# Shaping a minibinder for a mycobacterial acetyltransferase

The binder covers a surface of strands and neighboring loops on an acetyltransferase from Mycobacterium, where nonpolar side chains lie among charged groups.

Target sequence: MAVDGSAIRGLATTGLSRDTELSNFGELRAIYVDPEHVCTGVGRLLMTAARERLWRVGVTAAVLWVLDGNARARRFYERDGWNFDGTRRTEIIGDTPVDQMRYRCSLT

Starting minibinder, 84 residues: SKLREELMKRLFALFETYEETKSVKKVRKQAEKVVKEFEKKATPFQIKVLKALFERLIETLEKEPEKYLEAFEWVAERIGIIFN

The predicted pose of the binder on its target:
Amino acid sequence: MAVDGSAIRGLATTGLSRDTELSNFGELRAIYVDPEHVCTGVGRLLMTAARERLWRVGVTAAVLWVLDGNARARRFYERDGWNFDGTRRTEIIGDTPVDQMRYRCSLT
Amino acid sequence: SKLREELMKRLFALFETYEETKSVKKVRKQAEKVVKEFEKKATPFQIKVLKALFERLIETLEKEPEKYLEAFEWVAERIGIIFN
């Protein structure tokens, strides 16, 4: 999986889950939308394509990580069928703790 | 967000600079310019993390250049989380 460097309408990247306890899960690793298209449904289209890609490779559930303090992103994912699964992580980047929440979505 | 999209474009430009020149020095200078331009646009938390992401990127380019694709992907993923 590669980062899409063409800065057009948006990007979604996916792969298999890197969490050892989540067998046969997919992961949505990044999704972002061109600011000019944020409220136009592009985010939902990218999310749908990402879920279809994961479903086609045989996974039936997926996870993503979202910043704890980002209520807008959490609402976006919740409206798209993702739910907080109770798992949190704190990633230390430099000397800064970055608190993240794991969300799950059924792909069936 | 528009800020996230702008930052992703700048990250891609850093990637292209590295692929074209293999010059860590040029990438470092561009990264420093990006941070400076975003200091008044982003929150203090976002800037602090961005600086650390770029420092980690530069360190990888200097010490483990064969892993540069992973390093750029790692930064892009965290930008997506932090600037979401």

Every structure and every effect on binding described here is computed rather than measured. Mutations always refer to the binder, and the starting design is the first lead.

## Trial 1

Problem: Is the E6K, P44G, I81E variant a predicted gain or loss for binding?

Solution: Seemingly a loss, so the current lead stays. Binder I81, in helix 4, rests against target L67 and Q100, while binder E6 and P44 make no steady contact. The variant has no reliable pose. A charge beside a nonpolar leucine is a plausible cost, but I81E is not tested alone.

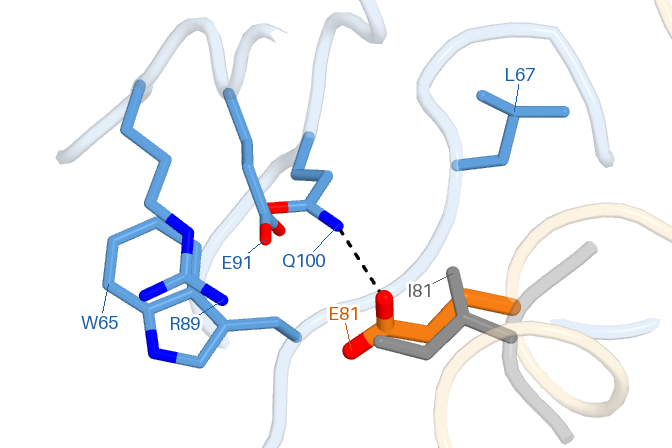
I81E near target L67 and Q100, with the old side chain gray, the new one orange and target residues blue. These views use one predicted model apiece and draw its polar contacts as dashes; only those that persist from model to model count as bonds in the text.

## Trial 2

Problem: Is K2L predicted to bind better than, worse than or the same as the current lead?

Solution: Better, and K2L is carried forward. In helix 1, lysine has no lasting contact, whereas leucine meets target V38, probably extending the nonpolar interface.

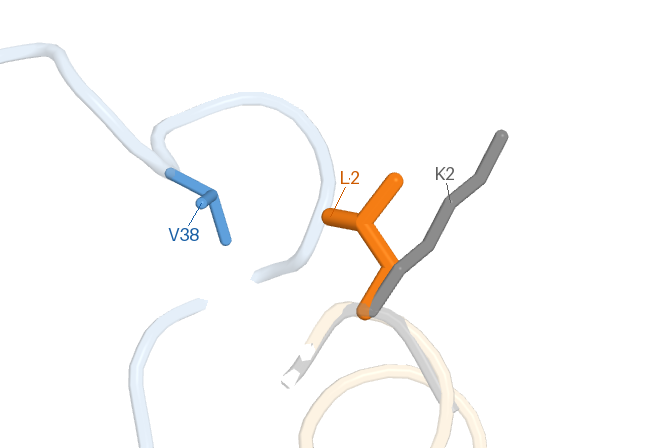
K2L beside target V38, with the old binder laid onto the new pose.

## Trial 3

Problem: Is the L2V, F45D, L53K variant expected to bind worse?

Solution: Yes, far worse, and it is dropped. In the current lead, L2 touches target V38, while in helix 3, F45 meets target L67 and T96 and binder L53 meets target I93. The variant cannot be placed confidently. Replacing two nonpolar contacts with charges likely hurts, though the shorter valine may also contribute.

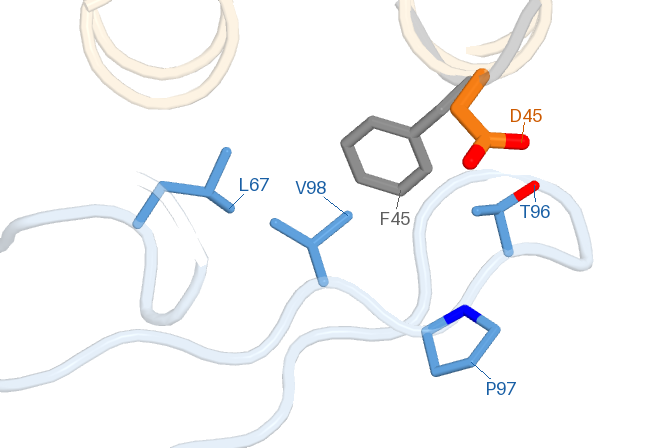
F45D near target L67, T96 and V98, with the variant laid onto the earlier pose.

## Trial 4

Problem: Should M8K bind worse than the current lead?

Solution: Yes, it is predicted to bind far worse and is not kept. Binder M8, in helix 1, lies against target Y32. Lysine retains that contact and hydrogen-bonds to the backbone of target I31, while binder V49 reaches target V98. These contacts do not explain the loss; partly burying a charge may.

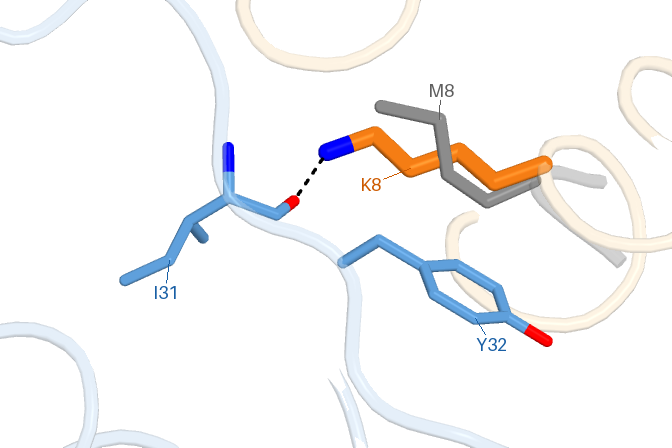
M8K beside target I31 and Y32.

## Trial 5

Problem: What happens to affinity when E5L, F45Y and L53V are introduced?

Solution: Predicted affinity falls sharply, and the current lead stands. Before mutation, E5 touches target V33, P35 and V38, binder F45 meets target L67 and T96, and binder L53 meets target I93. With all three disturbed and no dependable pose, the cause is unresolved.

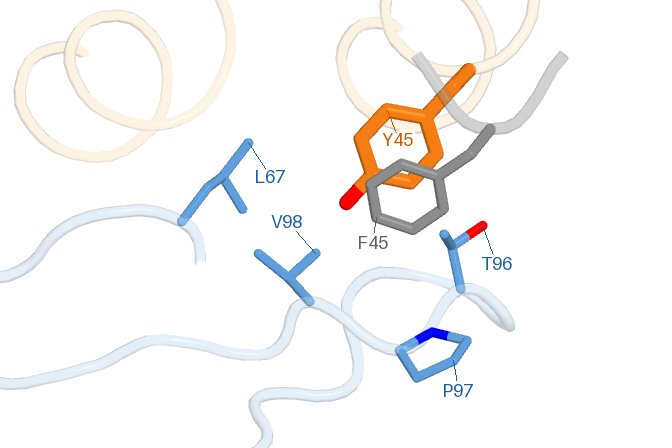
F45Y near target L67, T96, P97 and V98.

## Trial 6

Problem: Do E5N, I82V and N84G amount to a predicted gain or loss?

Solution: Seemingly a gain, and all three are kept. N5 lets go of target V38 but still touches target V33 and P35, adding a hydrogen bond to the V33 backbone, a natural partner for an amide. Binder V82 only grazes target V98, where isoleucine sits closer. At the binder's tip, G84 keeps a backbone hydrogen bond to target N70 but loses target A73 and Y77. The new bond may drive the gain, although no mutation is isolated.

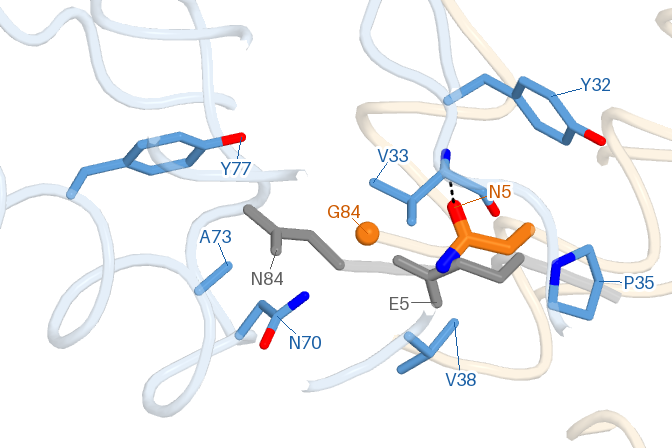
E5N and N84G with target V33, P35, N70, A73 and Y77.

## Trial 7

Problem: On this new lead, is M8K better, worse or the same for predicted binding?

Solution: Far worse again, so methionine stays. Lysine once more touches target Y32 and bonds to the target I31 backbone. The repeat suggests that this bond cannot repay the cost of taking a charge out of water.

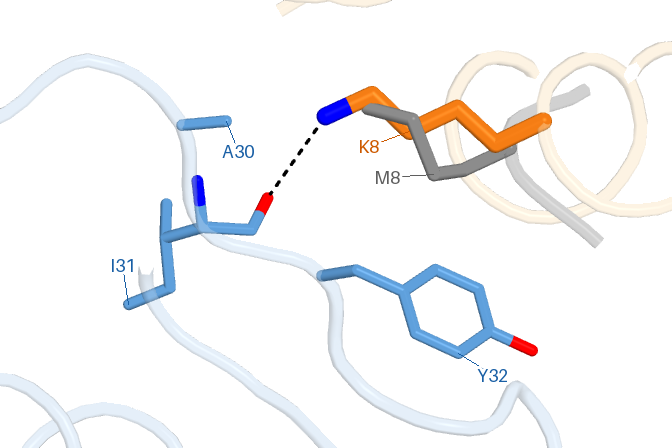
M8K near target A30, I31 and Y32.

## Trial 8

Problem: Is the E6Y, W74L, G80N variant expected to bind worse?

Solution: No, better, and it becomes the current lead. In helix 4, N80 reaches where glycine cannot, touching target A30 and hydrogen-bonding to the target I31 backbone. Binder Y6 turns a glancing contact with target P35 into a fuller one, as aromatic rings often do with proline. Binder L74 loses tryptophan's faint contacts with target E91 and I93, while binder R78 settles against that E91. The mutations' separate contributions are unknown.

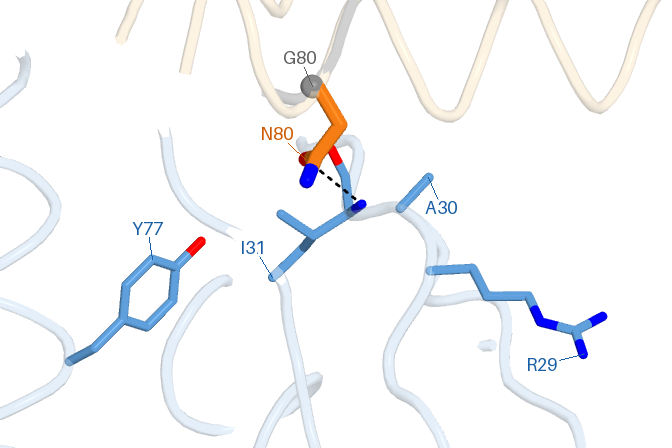
G80N near target R29, A30, I31 and Y77.

## Trial 9

Problem: Should F45Y alone bind worse than the current lead?

Solution: No, it is predicted to bind about equally, and F45 stays. Tyrosine keeps target T96 and trades contacts with target L67 and V98 for a hydrogen bond to the target P97 backbone. This apparently even exchange points toward E5L or L53V in trial 5, although the background differs.

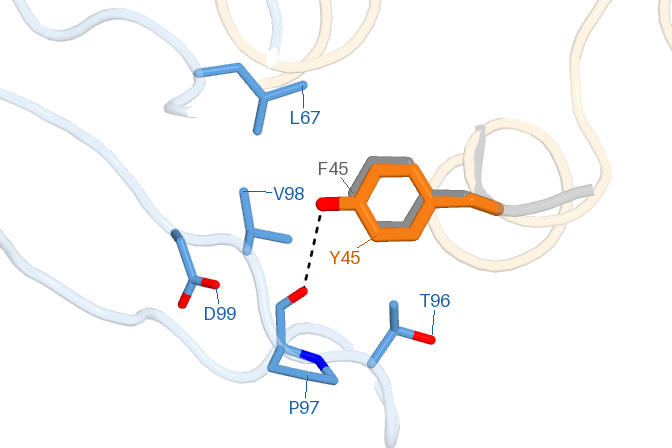
F45Y beside target L67, T96, P97 and V98.

## Trial 10

Problem: What happens to affinity with A52D?

Solution: Predicted affinity falls, so alanine remains. A52, in helix 3, sits against target I93. Aspartate keeps that contact and reaches target G94, but also approaches target D95, where like charges probably repel.

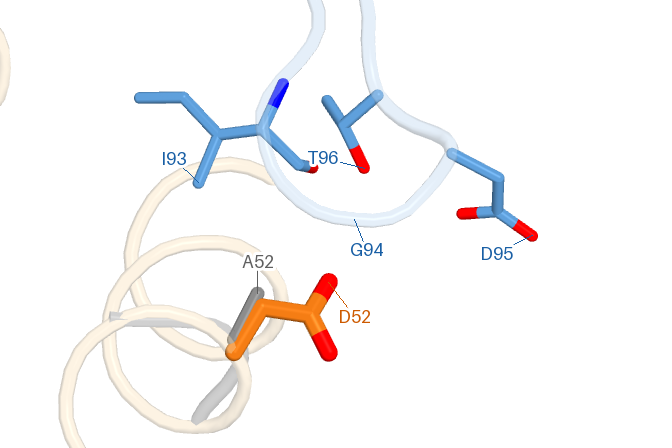
A52D near target I93, G94 and D95.

## Trial 11

Problem: Is the R4Y, A52I, I81V variant a predicted gain or loss?

Solution: Seemingly a large loss, and it is discarded. In helix 1, Y4 firms up arginine's light touch on target I31 and bonds to its backbone, while binder K9 pairs with target D34. However, binder V81 loses target W65, and as binder I52 extends to target G94, binder L53 leaves target I93. Crowding at 52 or thinner packing at 81 could be responsible.

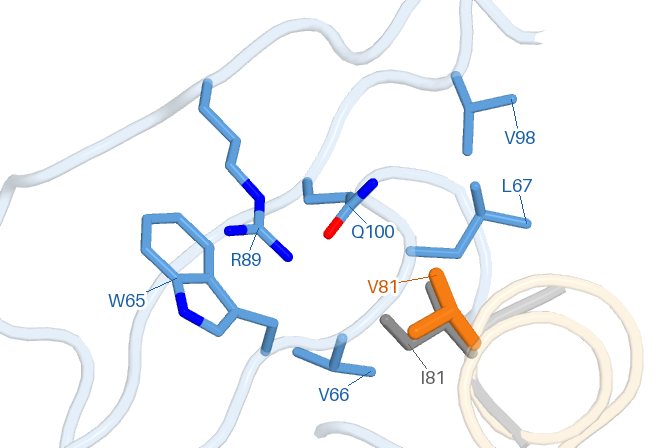
I81V near target W65, L67 and Q100.

## Trial 12

Problem: Is the N5I, V49Q, N80F variant predicted to be better, worse or the same?

Solution: Far worse, so the current lead holds. No trustworthy pose emerges. The new side chains cannot make the bonds from binder N5 and N80 to the backbone of target V33 and I31, and polar glutamine replaces a valine lying against target I93 and T96. Any of these could matter.

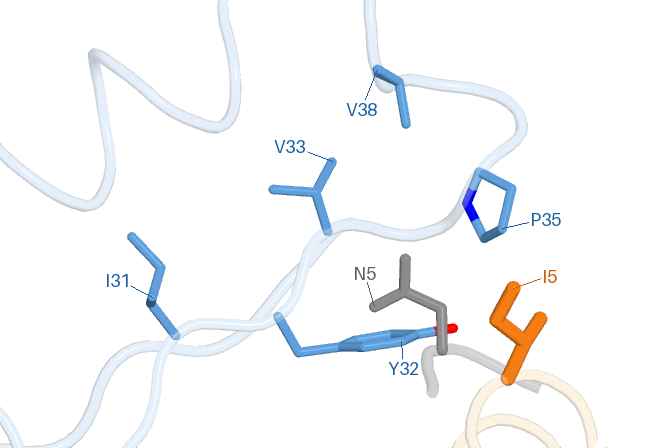
N5I near target Y32, V33 and P35.

## Trial 13

Problem: Is the Y6M, A52G, I58V variant expected to bind worse?

Solution: Yes, far worse, and none is kept. M6 still meets target P35, and binder position 58 stays off the interface. G52 loses target I93 and only brushes target G94; glycine may also loosen helix 3. New polar contacts appear elsewhere, but binder I81 loses its packing with target L67, and binder G84 its bond to target N70. A52G is a plausible but unproven cause.

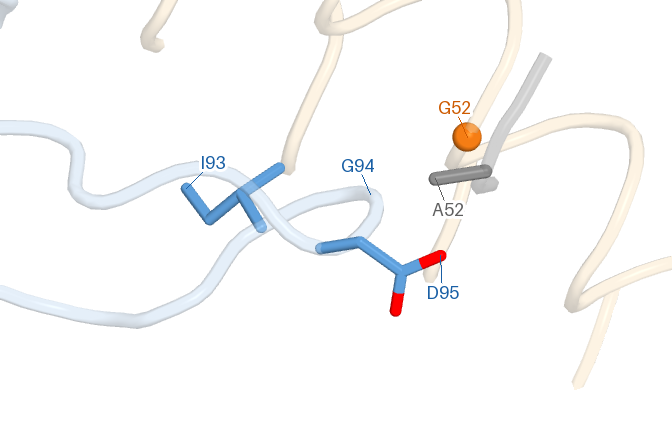
A52G beside target I93, G94 and D95.

## Trial 14

Problem: Should A76L bind worse than the current lead?

Solution: No, it is predicted to bind better and is carried forward. In helix 4, alanine scarcely reaches target A30, while leucine rests against it, apparently filling a gap. Binder R4 and M8 also gain contacts with target I31, and binder E73 with target M1.

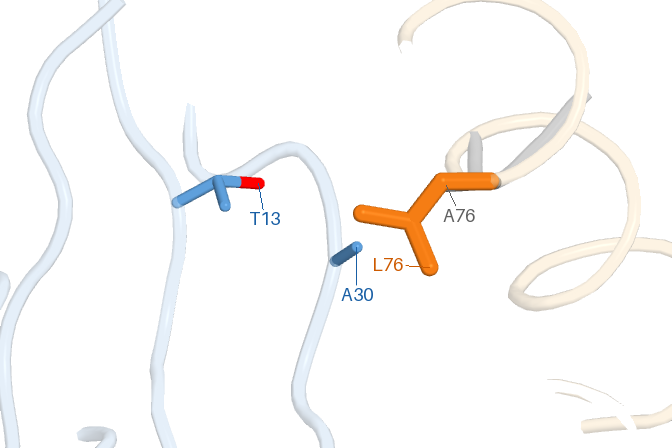
A76L near target T13 and A30.

## Trial 15

Problem: What happens to affinity when V49L is introduced?

Solution: Computed affinity falls, and valine stays in helix 3. Leucine keeps target I93 and T96 and adds target V98, while binder K48 bonds to that T96. Binder F45, however, loses target V98, so the larger side chain may displace its neighbor.

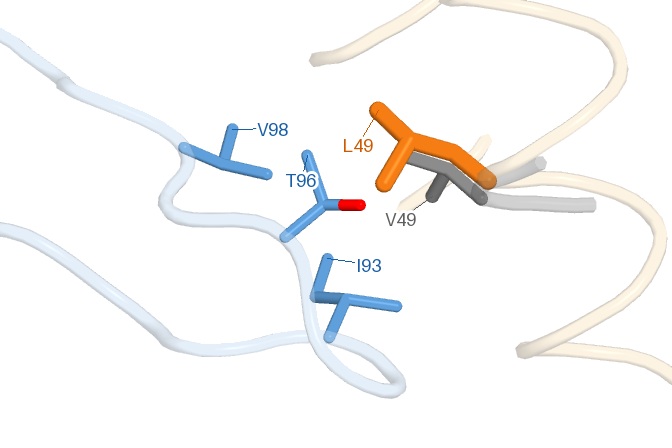
V49L among target I93, T96 and V98.

## Trial 16

Problem: Is A52M a predicted gain or loss?

Solution: Seemingly a large loss, so alanine is retained. Methionine keeps target I93 and extends to target G94, as aspartate and isoleucine do. Since it is uncharged, limited room is the likelier shared problem.

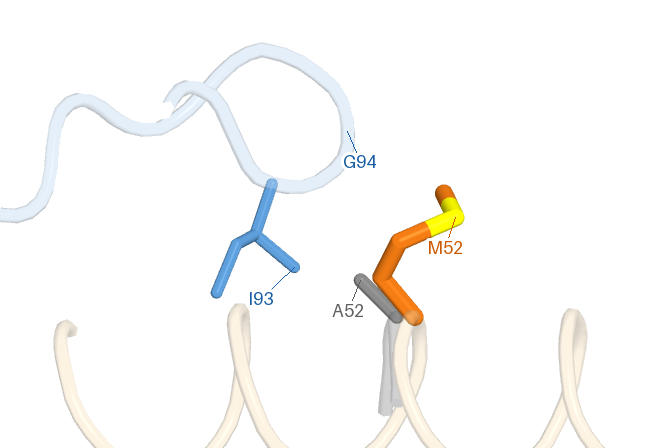
A52M beside target I93 and G94.

## Trial 17

Problem: Is E73P better, worse or the same for predicted binding?

Solution: About the same, and the current lead stays. In helix 4, proline gives up glutamate's contact with target M1 and its salt bridge with target R29, suggesting that these add little.

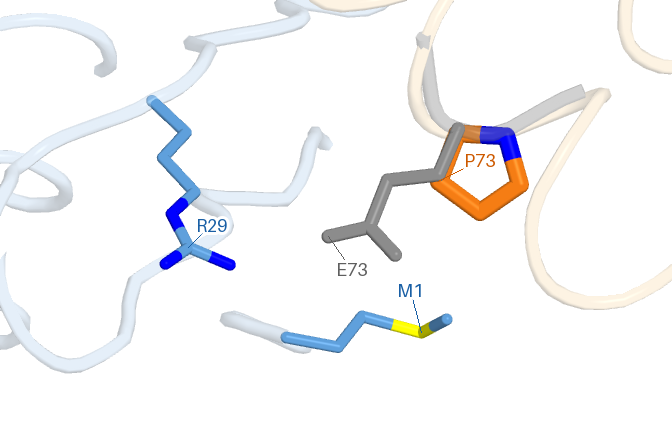
E73P near target M1 and R29.

## What the predictions favor

The best design comes from trial 14 and is predicted to bind far better than the start, with a confidently modelled interface. It carries K2L, E5N, E6Y, W74L, A76L, G80N, I82V and N84G.

Final sequence: SLLRNYLMKRLFALFETYEETKSVKKVRKQAEKVVKEFEKKATPFQIKVLKALFERLIETLEKEPEKYLEAFELVLERINIVFG

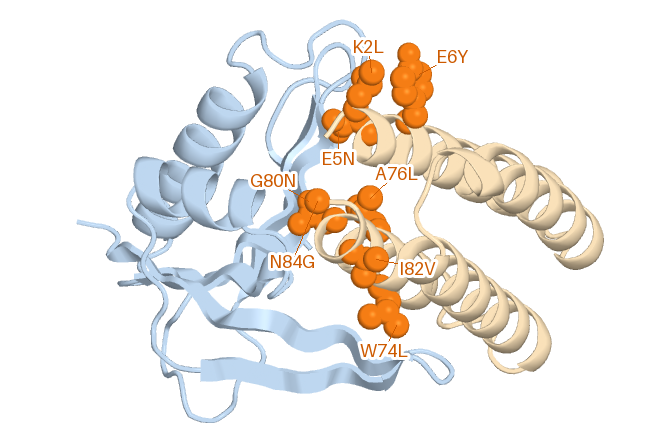
The whole final complex, with the target pale blue, the binder pale orange and side chains that differ from the start as orange spheres.

The predictions favor leucines at binder positions 2 and 76, against target V38 and A30, each supported by a single mutation. Asparagines at 5 and 80 bond to the backbone of target V33 and I31, and tyrosine at 6 covers target P35, though their support comes from combined mutations.

The remaining nonpolar contacts appear to want methionine at 8 against target Y32, phenylalanine or tyrosine at 45 against target T96, and isoleucine at 81 against target W65 and L67. Around target I93, they favor binder V49, A52 and L53. They disfavor lysine at 8, leucine at 49, anything tried in place of alanine at 52 and, less certainly, charges at 45, 53 and 81.